The target is the FZ domain of human atrial natriuretic peptide-converting enzyme.

Target sequence: RNTSACMNITHSQCQMLPYHATLTPLLSVVRNMEMEKFLKFFTYLHRLSCYQHIMLFGCTLAFPECIIDGDDSHGLLPCRSFCEAAKEGCESVLGMVNYSWPDFLRCSQFRNQTESSNVSRICFSP

Starting minibinder sequence: DIDPEKDRDNAPKGVKELWDKLFGDDGNERDKVLFQFLLFLLDEGLMSEEEVKESIKDLKEIKKNS

A model of the two together, with the target as the first chain:
């Protein structure tokens, strides 16, 4: 309800998420595409069994974890390594239909989790 | 949600005819999911009708050789 505040995740296909709070999608493709159609891309890959966490990956893009830091909030996108695992698992299935890992899912746009033990979590991974 | 048979029936005529000709009674559940995915990609503008038709032909060739 507050535009800068966290909101609940109510979409039935994303109830596997280990968090309850999200915010407005961070990626423009998610904001511009119907949510149901965005998630359906990952539902097909899930049905084709190309990567065990593919639906989780799609859900973290659709519903980024909302992190409250003082008076501010921000969302966590999936880690680059999570994206790379999804791409590696599903790239051959996409190739079967003469498609490739889409540019809107280019893994280089995502952050790597820092190796420092003193830094808070900056991205999501399973 | 949407029945795979119903999605096939709603495909553009040329695409549906090609799929039925090549996969008709020989399509398994995985083939049907792949077809449904191709129709989704077409509907979202991520693939053209010509690209989808080529993909259907390529899928049949892969199935024939496996």
């Amino acid at each position: 309800r507050n535009t800068s505040a966290c909101m609940n995740i109510t979409h039935s296909q994303c109830q596997m998420l280990p968090y309850h709070a999200t915010l407005t999608p961070l990626l423009s493709v998610v904001r511009n595409m119907e949510m149901e159609k965005f998630l359906k891309f990952f539902t097909y890959l899930h049905r084709l069994s190309c990567y065990q966490h593919i639906m989780l990956f799609g859900c973290t893009l659709a519903f980024p974890e909302c992190i409250i830091d003082g008076d501010d909030s921000h969302g966590l996108l999936p880690c680059r390594s999570f994206c790379e695992a999804a791409k590696e698992g599903c790239e051959s299935v996409l190739g079967m239909v003469n498609y490739s890992w889409p540019d809107f899912l280019r893994c280089s746009q995502f952050r790597n989790q820092t190796e420092s033990s003193n830094v808070s979590r900056i991205c999501f991974s399973p | 949600d949407i029945d795979p048979e119903k999605d096939r029936d709603n495909a553009p005529k040329g695409v549906k005819e090609l799929w039925d000709k090549l996969f008709g009674d020989d399509g398994n559940e995985r083939d049907k999911v792949l077809f449904q995915f191709l129709l989704f990609l077409l509907d979202e503008g991520l693939m053209s009708e010509e690209e989808v038709k080529e993909s259907i032909k390529d899928l049949k060739e892969i199935k024939k050789n496996s």

All structures and binding changes here are computed predictions, not measurements.

What does L34Y/F37W/L38M, in the binder's third helix, do to the starting design?

Result: Predicted affinity falls sharply. Binder Y34 reaches beyond target L48 to V93 and M96, W37 trades target F41 for L48 and V93, and M38 stays against target V97. Binder F40 and L41 also lose target F41, so the larger rings may unseat the helix.

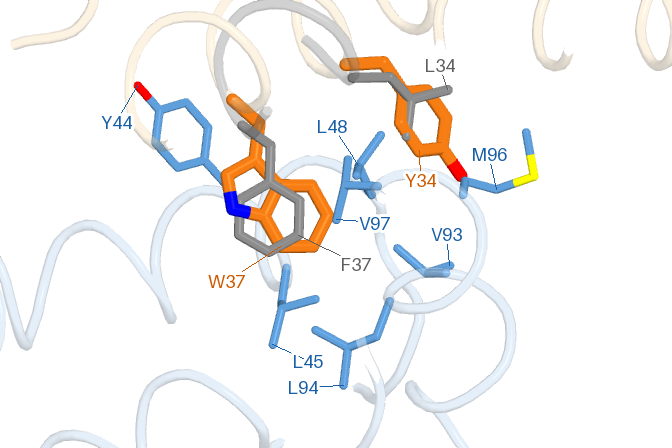
F37W and L34Y, with old side chains in gray and new in orange, beside target residues in blue, including Y44, L48 and V93. The close-ups each come from a single predicted structure, whose polar contacts are dashed; some don't hold up in repeat predictions, and the text doesn't count them.

How does the starting design respond to F37T/F40Y/S55T?

Result: The modelled interaction gets much weaker. Binder F37 nestles among target F41, Y44, L45, L94 and V97, a hydrophobic patch that small, polar threonine only grazes. Binder Y40 hydrogen-bonds to the backbone of target K37, but E44 loses its salt bridge there, and T55 in helix 4 drops the bond to target V97.

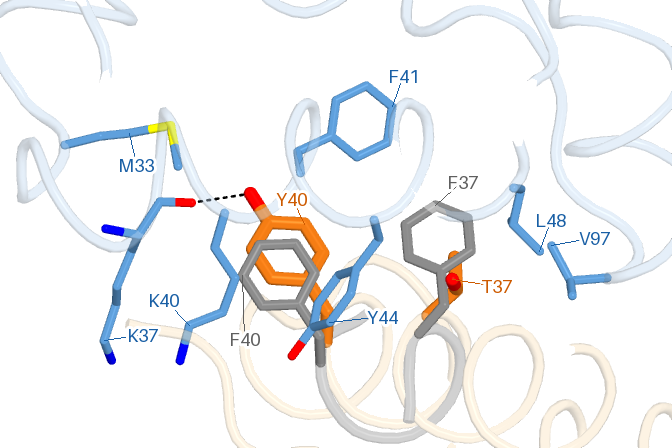
F40Y and F37T near target K37, F41 and Y44.

What if helix 3 carries R30G/L34F?

Result: The pair is predicted to be very damaging. Glycine gives up the arginine's packing and hydrogen bond at target L48, and may loosen the helix. Binder F34 spreads onto target V93, M96 and V97, yet the wider contact does not rescue the variant.

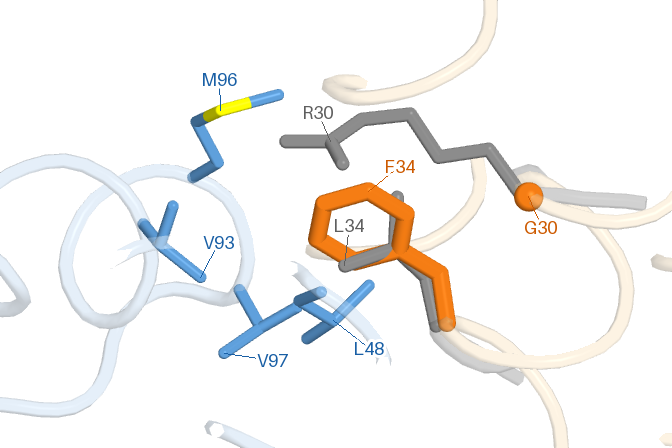
L34F and R30G near target L48, V93, M96 and V97.

How do two tyrosines in the same helix, V33Y/E44Y, fare?

Result: They are predicted to impair binding severely. Binder Y33 keeps valine's partners and adds a hydrogen bond to target R47. Binder Y44 still meets target K37 but forfeits the salt bridge and the contact with target M33. Lost charge or added bulk could be responsible.

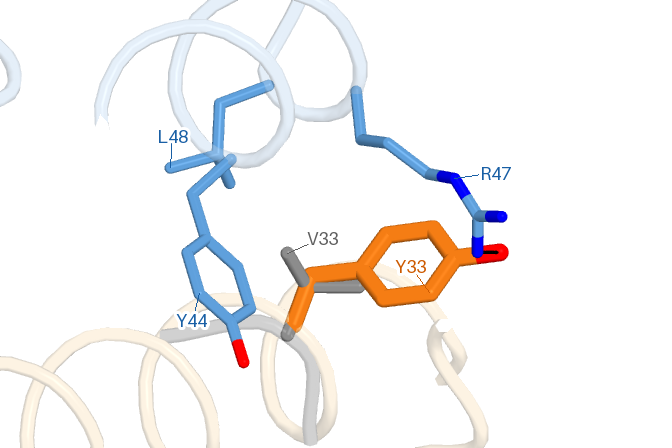
V33Y beside target Y44, R47 and L48.

What follows from L34K/F37L/K60Y?

Result: The swaps are predicted to be tolerated, without gain, so the starting design remains the template, the best design so far. Binder L37 holds target F41, Y44 and V97 while releasing L45 and L94. Binder K34 lies against target L48 and V97, presumably using its hydrocarbon stem, and Y60 in helix 4 makes no lasting contact.

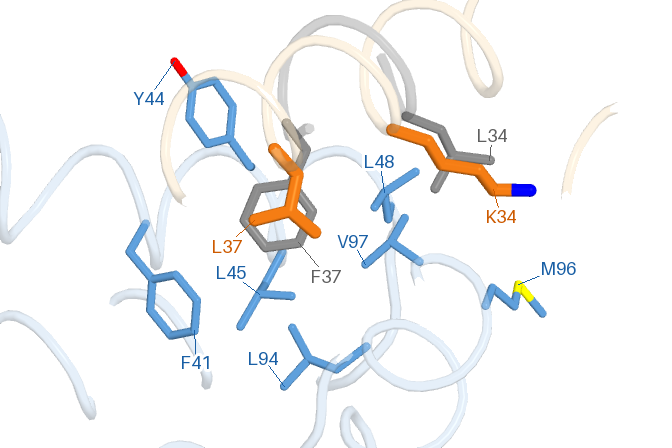
F37L and L34K with target F41, Y44, L48 and V97.

Where does V33L/E54S/S55Y take the template?

Result: Predicted affinity falls steeply. In binder helix 4, S55 hydrogen-bonds to target V97 and N98, whereas tyrosine bonds to the backbone of target M96. Binder L33 adds target Y44, S54 has no stable partner, and R30 leaves target L48 for M96. The bulky tyrosine may be shifting the binder.

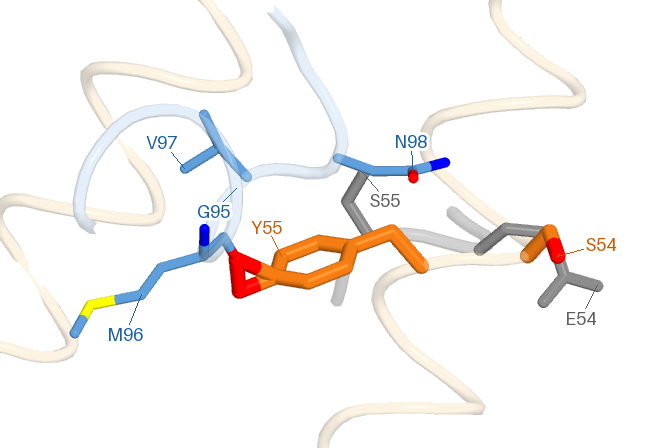
S55Y and E54S beside target M96, V97 and N98.

What is the effect of F37L/K53A?

Result: The modelled interaction is about as strong as before. Binder L37 touches only target F41 and Y44, but V33 picks up target Y44 and L34 picks up target V97, perhaps compensating. Binder position 53 stays off the interface.

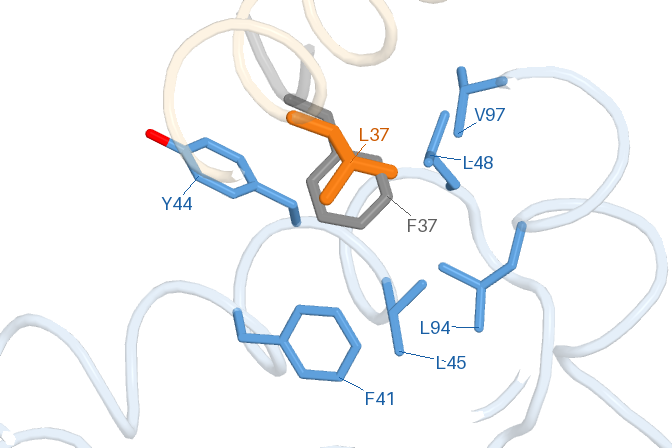
F37L among target F41, Y44, L45 and L94.

And what of D9N/F37L/L46K?

Result: This variant is predicted to be harmless but no better, and the template stands. Binder L37 again covers part of phenylalanine's patch, K46 in the loop keeps leucine's contact with target Y99, and N9 in helix 1 has no steady partner. Leucine appears to be an adequate substitute at 37.

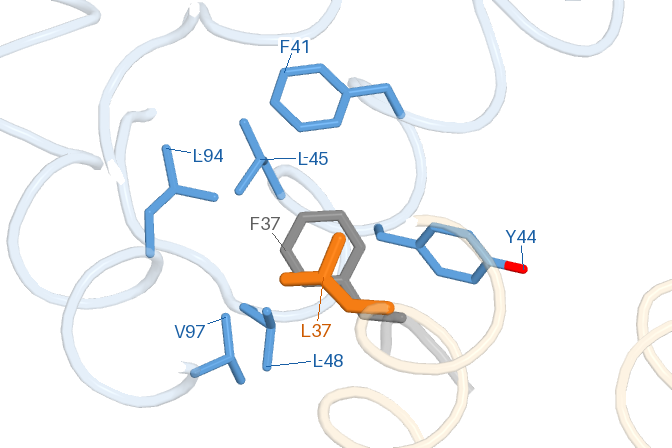
F37L with target F41, Y44 and V97.

What happens with L46K/E54Q?

Result: Predicted affinity rises slightly, and this variant becomes the template. Binder K46 rests on target Y99 as leucine does, and Q54, like glutamate, only brushes target N98. The contacts do not explain the gain.

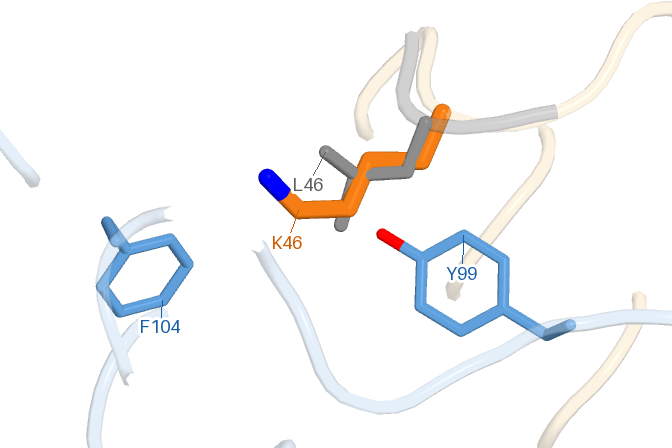
L46K near target Y99 and F104.

With K46 and Q54 in place, how does R30F/F37I perform?

Result: It is predicted to be mildly harmful. The binder docks differently, with position 30 leaving target L48 for M33, K37 and F41, while I37 keeps only target F41 and Y44. The new pose makes either swap hard to judge.

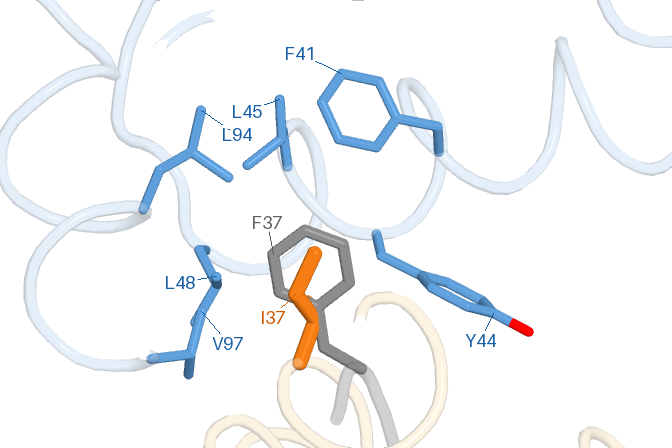
F37I among target F41, Y44, L45 and V97.

What comes of R30Y/F40Q/E44Q, all in helix 3?

Result: Predicted affinity holds about level, and the template is kept. The pose again changes: binder Y30 settles among target M33, K37, F38, F41 and F104, Q40 moves to target L48 and M96, and Q44 has no salt bridge. This says little about whether glutamine suits the original arrangement.

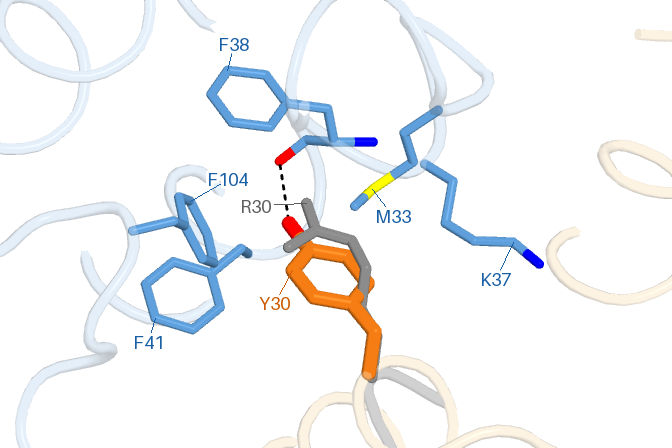
R30Y near target M33, F38, F41 and F104, with the old binder overlaid on the new pose.

How about R30Y/F40Y/L41I?

Result: The modelled interaction gets far weaker. Binder Y30 touches target L48 and M96 but lacks arginine's hydrogen bond, Y40 exchanges packing against target K37 for a bond to its backbone, and I41 trades target F41 for V97. Any of these could spoil the fit of helix 3.

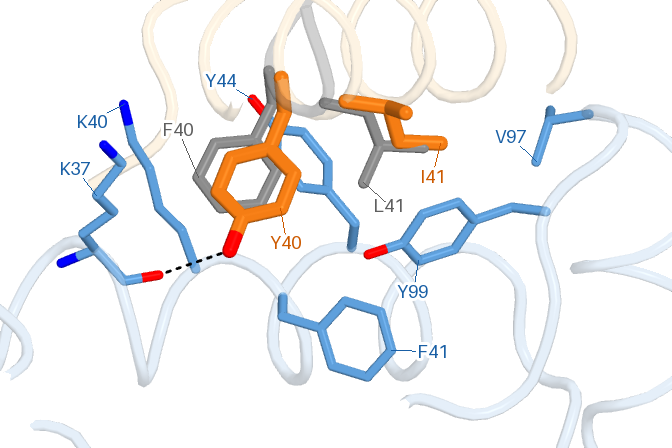
F40Y and L41I with target K37, F41, V97 and Y99.

What does E44D/D58T change?

Result: The pair is predicted to be tolerated, with no benefit, and is not carried forward. The shorter binder D44 preserves the salt bridge to target K37, suggesting that charge matters more than length here. In helix 4, T58 loses the hydrogen bond to target N98, while I62 gains contact with target M96.

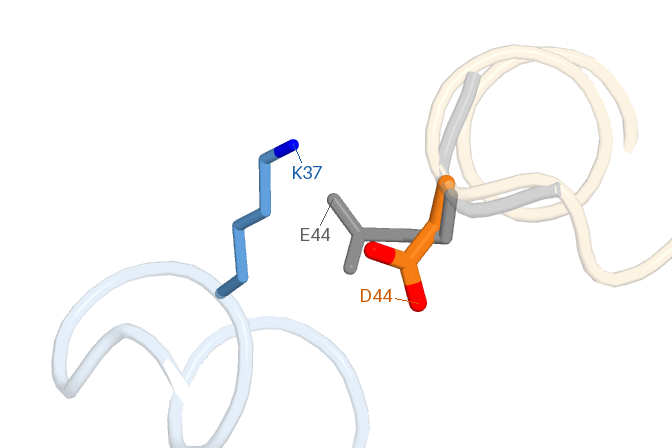
E44D beside target K37.

How does the template take D31E/M47I/K53M?

Result: The combination is predicted to improve binding and becomes the template. Only the binder's loop residue 47, of those swapped, is in steady contact, moving from target Y99 to N98. Binder L34, F37 and L41 gain target M96, L48 and V97, respectively. This added hydrophobic packing may outweigh the hydrogen bonds lost from binder S55 to target V97 and from D58 to target N98, though no single swap can take the credit.

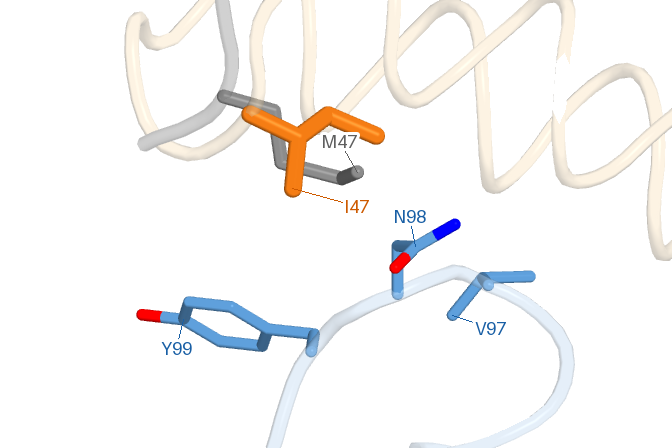
M47I beside target V97, N98 and Y99.

On that template, what does V33I/Q36S/E51Q do?

Result: It is predicted to be advantageous, and the swaps are kept. In binder helix 3, S36 retains glutamine's contacts with target Y44 and adds a side-chain hydrogen bond, while I33 covers target R47 and L48 as valine does. In helix 4, Q51 preserves glutamate's contacts with target N98. The new bond and the slightly larger aliphatic group may both contribute, but neither is tested alone.

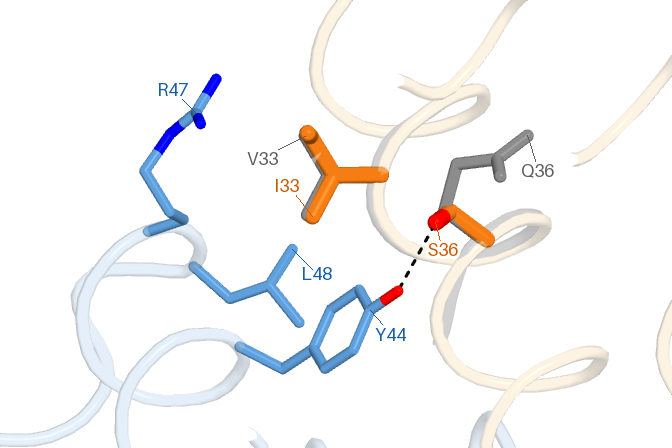
V33I and Q36S with target Y44, R47 and L48.

The best design overall carries D31E/V33I/Q36S/L46K/M47I/E51Q/K53M/E54Q, and its predicted binding is far stronger than that of the start.

Final sequence: DIDPEKDRDNAPKGVKELWDKLFGDDGNEREKILFSFLLFLLDEGKISEEQVMQSIKDLKEIKKNS

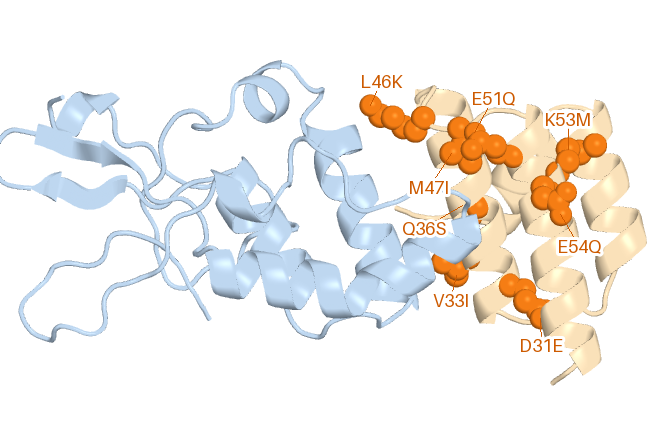
The whole final complex, with the target pale blue, the binder pale orange and side chains that differ from the start as orange spheres.

The predictions favor a binder helix that lays hydrophobic side chains across target F41, Y44, L48 and V97. Binder F37 is central, with leucine tolerated there, flanked by F40 and aliphatic residues at 33, 34, 38 and 41. Around this core, the favored design has arginine at 30 bonding to the backbone of target L48, serine at 36 bonding to target Y44, and acids at 29 and 44 pairing with target R47 and K37. Binder K46, I47, Q51 and a small S55 line the target's N98 and Y99 loop.

The predictions argue against aromatic rings at binder positions 33, 34 and 44, tryptophan or threonine at 37, tyrosine at 40, glycine at 30, isoleucine at 41 and larger residues at 55. Each appears only alongside other swaps, so these cautions are inferences from whole variants.